The target, a chorismate mutase domain-containing protein from unclassified Candidatus Omnitrophota (possibly one domain of it): MTTQIQLKWESQSLEKFNTVIRKIPLFHREIAKQVVTKKAALNAQARGSDTVEEPDIVRAFFSEVPKAFYSLMIRLLDEVKFNYREHEPK

The starting antibody Fv: VH: QVQLQQSGPRLVRPSQTLSLTCAISGDSVNKIGILWSWIRQSPSRGLEWLGRTYYASKWLNDYAVSVKSRITVNPDTSRNQFTLQLNSVTPEDTALYYCARFSYHEGALDIWGQGTLVTVSS VL: QSALTQPASVSGSPGQSITISCTGTSSVTGDIAAVSWYQQHPDKAPKVLLYEVSNRASGVSSRFSGSKSGNTASLTISGLQAEDQADYHCSSYTNGKSMVFGGGTKLTVL

The site comprised a helical stretch of the target around Leu26 to Val35 and a mostly loop segment from Ser63 to Phe69. Target Phe27 was surrounded by heavy-chain Arg52 and Phe102 and light-chain Tyr93 and Met99, while heavy-chain Tyr104 reached across both segments. All structures and outcomes here were computed, not measured. Numbering is sequential along each chain and follows no antibody scheme.

## Variant 1: CDR-H3 and CDR-L3

Heavy-chain Y104I with light-chain G96T ranked far lower than the start. Tyr104 had lain against target His28, Ile31, Ala32 and Pro66, whereas Gly96 only grazed target Leu26 and Phe27. The variant could not be placed reliably on the target, so its contacts were unknown. Plausibly, isoleucine could not cover the surface that the ring had spanned.

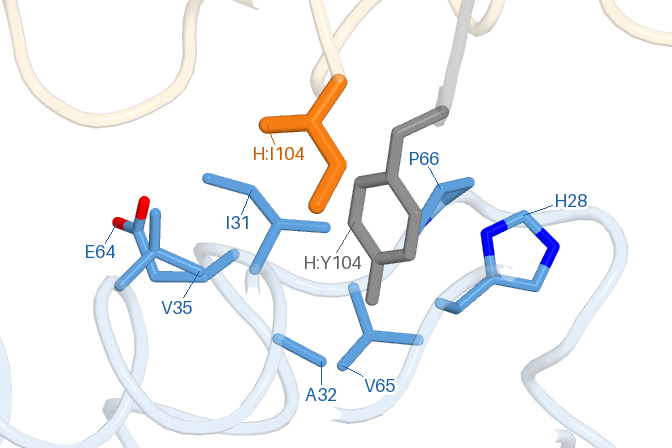
Heavy-chain Y104I, with the old side chain gray, the new one orange, and target residues including His28, Ile31 and Pro66 blue. Only one of the repeated predictions is pictured each time, with dashes for its possible hydrogen bonds; the text goes by what most predictions agree on, which may be fewer bonds.

## Variant 2: CDR-H1 and CDR-H3

Predicted affinity rose sharply with heavy-chain L35T and G107T, making this the running best. Leu35 had only brushed target Ile31, but Thr35 packed against it. Gly107 had made no lasting contact, while Thr107 reached target Pro66, and heavy-chain framework Trp49 joined the group around target Phe27. Compact threonines may have improved the fit at both spots, though their contributions could not be separated.

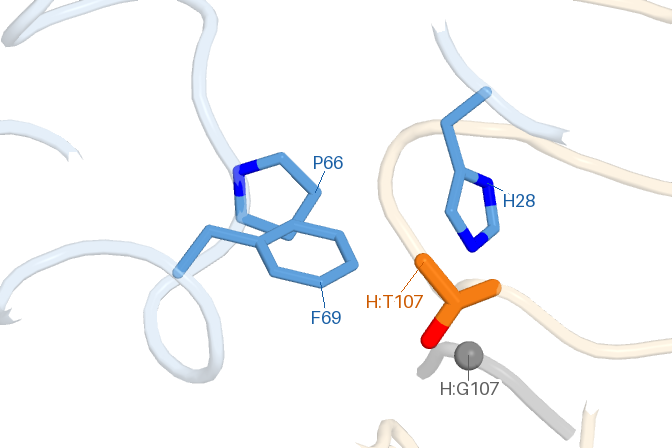
Heavy-chain G107T beside target His28, Pro66 and Phe69.

## Variant 3: CDR-L3

Light-chain Y93K and S98I gave a poorer predicted binder than the running best. Tyr93 had contacted target Phe27 and His28, but lysine kept only Phe27, and position 98 stayed marginal. Heavy-chain Trp49 also lost target Phe27. A flexible, charged side chain was probably a poor substitute for a flat ring here.

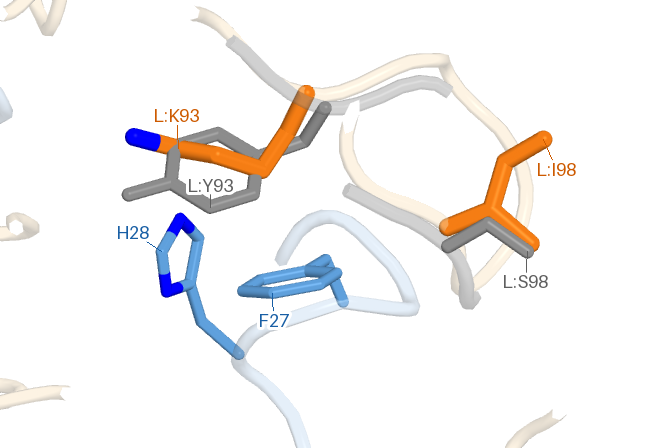
Light-chain Y93K and S98I with target Phe27 and His28.

## Variant 4: CDR-L3

The light-chain pair K97R and S98N was computed to be unfavorable. Arginine met target Leu26 as lysine had, and asparagine, like serine, only skimmed target Phe27. Elsewhere, light-chain Glu52 lost target Pro66 and heavy-chain Thr107 gained target Phe69. These shifts did not clearly explain the decline.

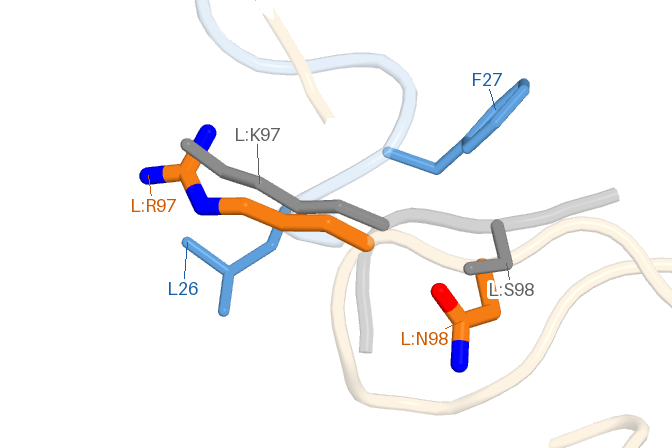
Light-chain K97R and S98N near target Leu26 and Phe27.

## Variant 5: CDR-H2 and CDR-L3

With heavy-chain R52K and light-chain S98T, predicted affinity fell steeply. Arg52 had both hydrogen-bonded to the backbone of target Phe27 and packed against that residue. Lysine kept the bond but not the packing, and heavy-chain Trp49 lost Phe27 too, while position 98 remained peripheral. This suggested that arginine's broad, flat guanidinium group offered more than positive charge.

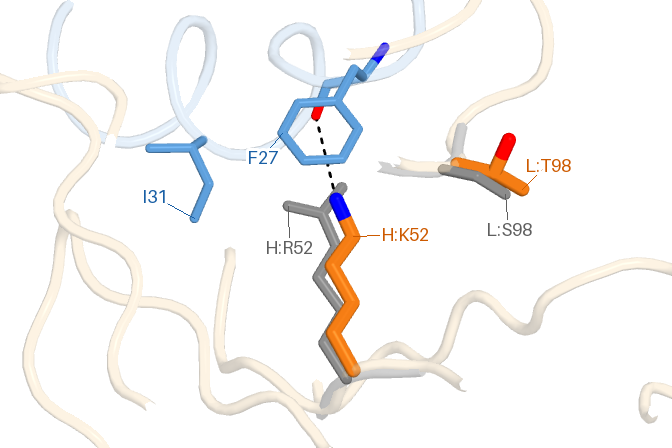
Heavy-chain R52K and light-chain S98T with target Phe27 and Ile31.

## Variant 6: CDR-H2 and CDR-L2

Together, heavy-chain A56T and light-chain E52V were predicted to be harmless, and they were not kept. Thr56 retained target Gln34 but lost Glu30. Glu52 had contacted target Pro66 and Ala68 and hydrogen-bonded to the backbone of Lys67 and Ala68, whereas valine simply rested against Ala68 and Phe69. Either those bonds were worth little or the new nonpolar contacts compensated.

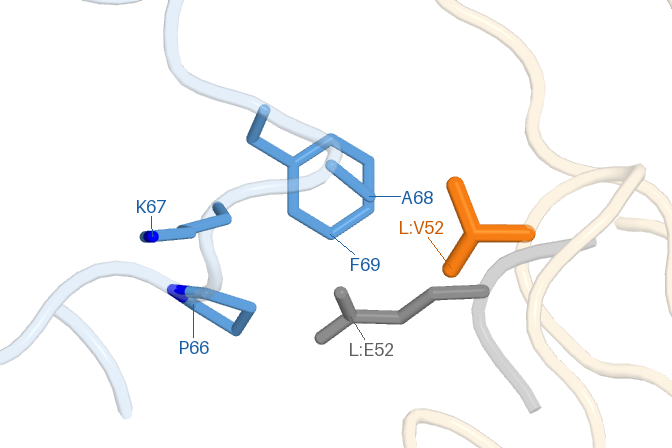
Light-chain E52V alongside target Pro66, Lys67, Ala68 and Phe69.

## Variant 7: CDR-H2 and CDR-L3

Heavy-chain R52V plus light-chain S98I ranked far below the running best. Valine still touched target Phe27, but its side chain could not donate the backbone hydrogen bond, and Ile98 had no consistent contact. Heavy-chain Thr35 and Tyr54 also lost target Ile31 and Glu30, respectively. Read with variant 5, this implied that position 52 needed to supply both packing and a hydrogen bond.

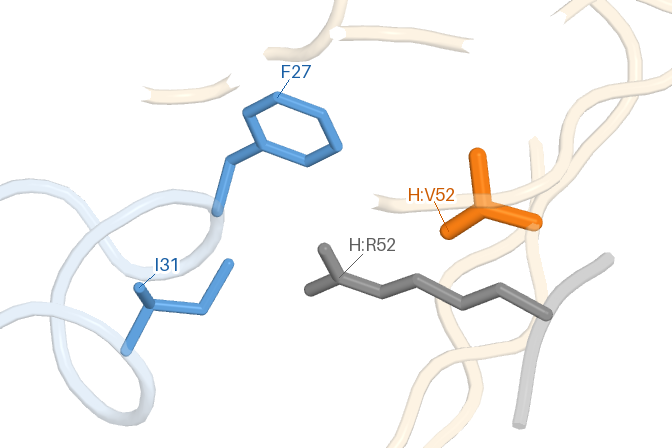
Heavy-chain R52V next to target Phe27 and Ile31.

## Variant 8: CDR1 and CDR3 of both chains

Combining heavy-chain I32Y and Y104I with light-chain I32W and Y93T was predicted to be harmful. Ile104 held target Ile31 and Ala32 but gave up His28, Val35 and Pro66. Heavy-chain Tyr32 added target Lys38, light-chain Trp32 added target Pro25, Phe69 and Leu76, and light-chain Thr93 hydrogen-bonded to target His28. Those gains may have only partly offset the missing ring at 104.

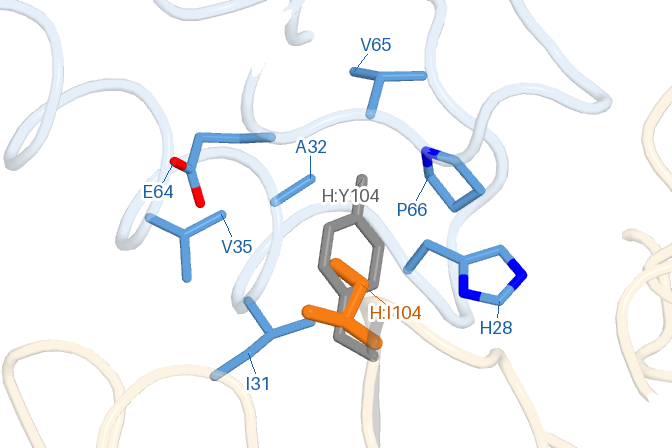
Heavy-chain Y104I among target His28, Ile31, Ala32, Val35 and Pro66.

## Variant 9: CDR-H3 and CDR-L3

Heavy-chain Y104F and light-chain K97V left predicted affinity about level, so the running best stood. Phenylalanine preserved the tyrosine's contacts with target His28, Ile31, Ala32, Val35 and Pro66, and valine took over from lysine against target Leu26. In this background, the ring at 104 seemed to matter more than its hydroxyl, and the charge at 97 looked dispensable.

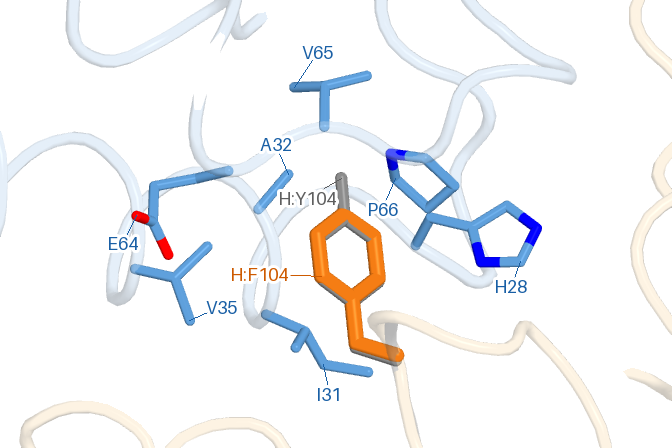
Heavy-chain Y104F with target His28, Ile31, Val35 and Pro66.

## Variant 10: CDR-H3 and CDR-L3

The variant carrying heavy-chain F102L and light-chain Y93F ranked lower. Leu102 still contacted target Phe27, and Phe93 kept target Phe27 and His28. However, heavy-chain Tyr104 lost target His28, and light-chain Glu52 lost target Pro66. Leucine may have supported the aromatic cluster less well than a ring, although neither change was tested alone.

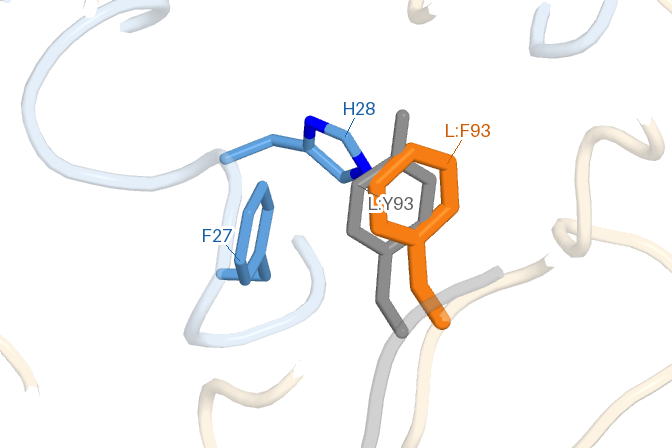
Light-chain Y93F beside target Phe27 and His28.

## Variant 11: CDR-H3, CDR-L1 and CDR-L3

Heavy-chain H105K with light-chain D31N, Y93F and K97P produced a better predicted binder, and all four changes were carried forward. His105 had packed against target Glu64 and bonded to its backbone, whereas lysine merely grazed target Pro66. Position 31 stayed out of steady contact, Phe93 kept target Phe27 and His28, and Pro97 kept target Leu26.

The contacts did not account for the gain, though proline might have stiffened CDR-L3 in a useful shape. The presence of Y93F here also made F102L the likelier cause of the previous decline.

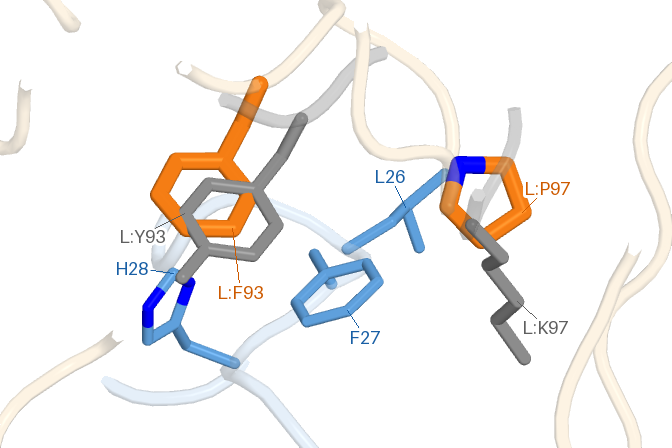
Light-chain Y93F and K97P with target Leu26, Phe27 and His28.

## Variant 12: CDR-H2 and CDR-L3

Heavy-chain A56G with light-chain G96S, P97Q and M99D ranked about even with the new running best and was not kept. Gly56 only brushed target Glu30 and Gln34, Ser96 stayed marginal, Gln97 lost target Leu26, and Asp99 lost target Phe27. Meanwhile, heavy-chain Asp62 reached target Phe27 and heavy-chain Lys105 bonded to the backbone of target Ser63. Such rearrangement may have balanced the losses.

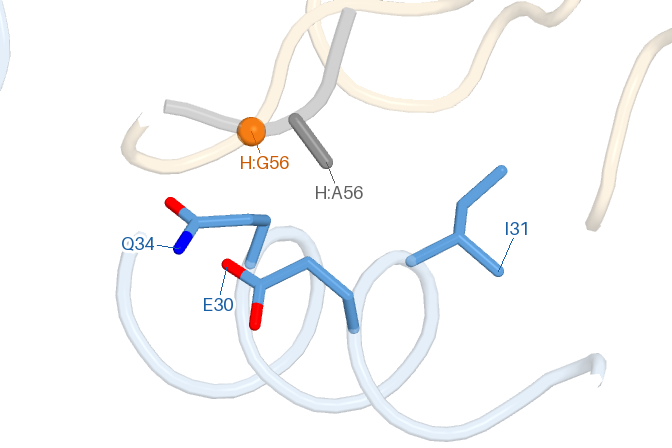
Heavy-chain A56G near target Glu30, Ile31 and Gln34.

## Variant 13: CDR-H2 and CDR-L3

Pairing heavy-chain R52S with light-chain P97L was computed to be strongly unfavorable. Serine scarcely reached target Phe27 and made no bond to its backbone. Leu97 contacted target Pro25 and His28 in place of Leu26, and heavy-chain Tyr104 lost target Val35. Serine was probably too short for either of arginine's roles, though removing the proline could have contributed.

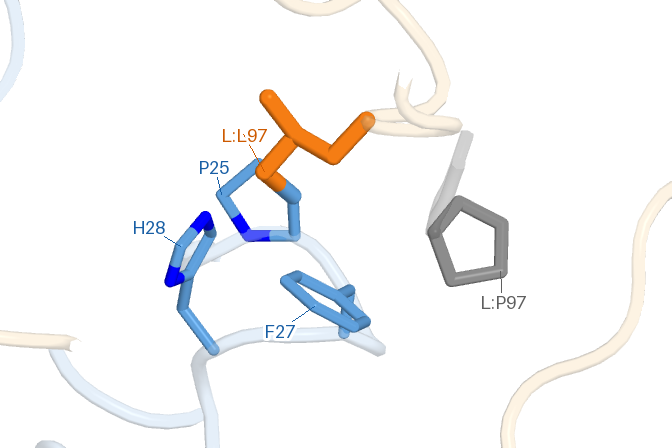
Light-chain P97L with target Pro25, Phe27 and His28, the old binder superimposed on the new pose.

## Variant 14: CDR-H1 and CDR-H2

Heavy-chain G33K and A56V were predicted to be helpful, and both entered the running best. Gly33 had only skimmed target Ile31, but lysine lay against target Val35 and formed a salt bridge with Glu64. Val56 added target Ile31 to alanine's contacts with Glu30 and Gln34. Heavy-chain Tyr104 also gained a hydrogen bond to the backbone of target Glu64.

The charge pairing and fuller packing apparently outweighed the contacts that heavy-chain Ile32 and Thr35 lost, but neither change could be credited alone.

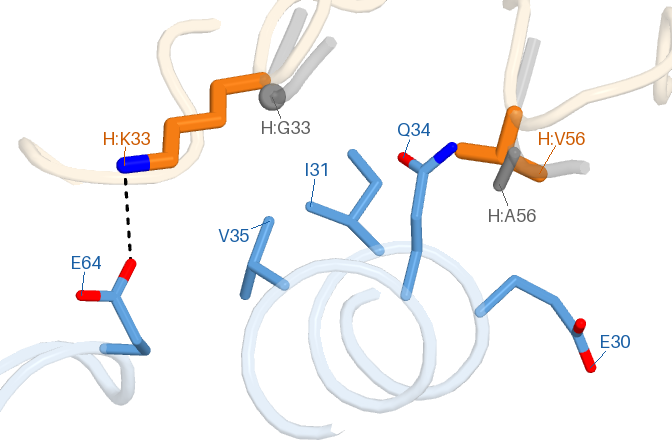
Heavy-chain A56V and G33K with target Glu30, Ile31, Gln34, Val35 and Glu64.

## Variant 15: CDR-H2 and CDR-L3

A much poorer predicted binder resulted from heavy-chain R52I and light-chain M99N. Both new side chains still contacted target Phe27, but the hydrogen bond from position 52 to its backbone was gone. As with valine, hydrophobic contact alone seemed unable to replace arginine, and the more polar Asn99 may have added to the cost.

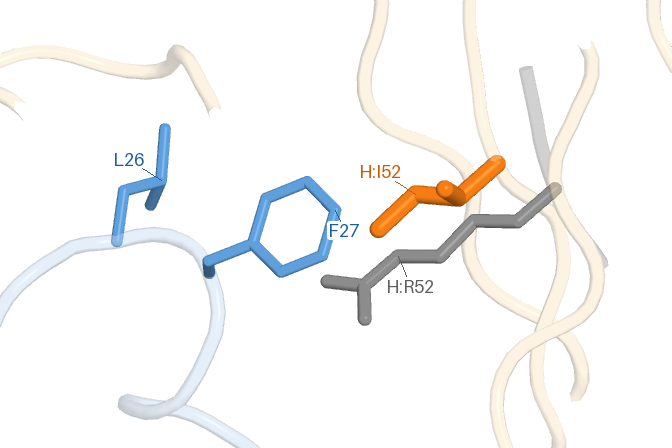
Heavy-chain R52I beside target Leu26 and Phe27.

## Variant 16: CDR-H2 and CDR-H3

Heavy-chain R52W and Y104T ranked far lower than the running best. Arg52 had held target Phe27, and Tyr104 had linked the target helix to Glu64 and Pro66. No dependable model of the new complex emerged, so disruption of both anchors was only a likely explanation.

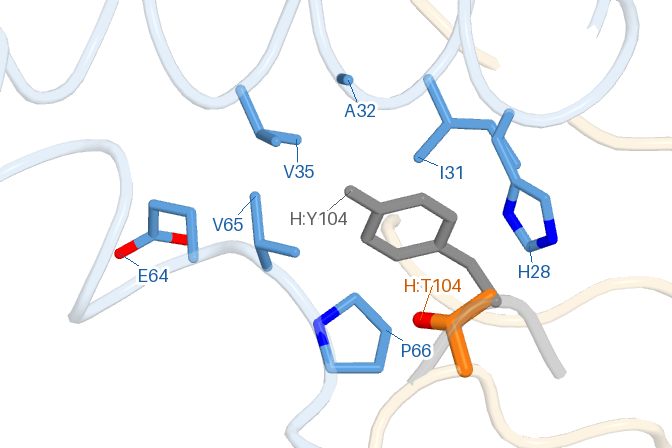
Heavy-chain Y104T with target His28, Ile31, Val35, Glu64 and Pro66.

## The overall best and what the target favored

Variant 14 was the overall best and ranked far higher than the start. It carried heavy-chain G33K, L35T, A56V, H105K and G107T, plus light-chain D31N, Y93F and K97P, and its interface was predicted with confidence.

Its sequence: VH: QVQLQQSGPRLVRPSQTLSLTCAISGDSVNKIKITWSWIRQSPSRGLEWLGRTYYVSKWLNDYAVSVKSRITVNPDTSRNQFTLQLNSVTPEDTALYYCARFSYKETALDIWGQGTLVTVSS VL: QSALTQPASVSGSPGQSITISCTGTSSVTGNIAAVSWYQQHPDKAPKVLLYEVSNRASGVSSRFSGSKSGNTASLTISGLQAEDQADYHCSSFTNGPSMVFGGGTKLTVL

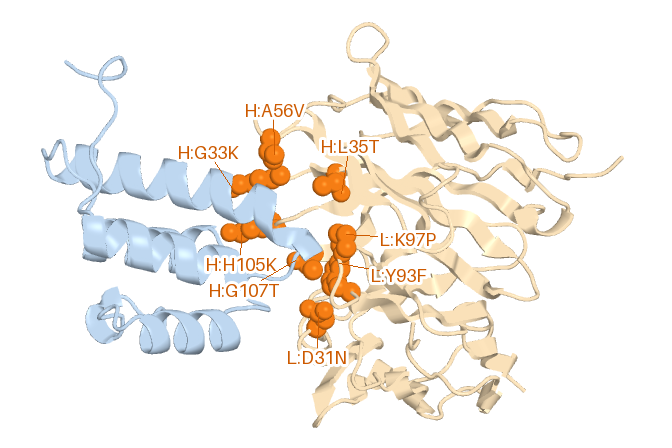
The whole final complex, with the target pale blue, the binder pale orange and side chains that differ from the start as orange spheres.

Above all, the predictions favored enclosing target Phe27, with heavy-chain Arg52 supplying both packing and a backbone hydrogen bond. Heavy-chain Trp49 and Phe102, light-chain Met99 and an aromatic ring at light-chain 93 completed the enclosure. The other apparent anchor was tyrosine or phenylalanine at heavy-chain 104, spanning the target helix and Pro66.

Around that core, the predictions favored two pairs of heavy-chain changes. One was threonine at 35 and 107, the latter hydrogen-bonding to target His28 in the final model. The other was lysine at 33, facing target Glu64, with valine at 56 against the helix. Light-chain 52, 97 and 99 appeared more tolerant of substitution.

The predictions argued most strongly against replacing heavy-chain Arg52: every variant that did so ranked far lower, even with lysine, although each carried a second change. They also disfavored variants with non-aromatic residues at heavy-chain 102 or 104 or light-chain 93, even when new contacts formed elsewhere.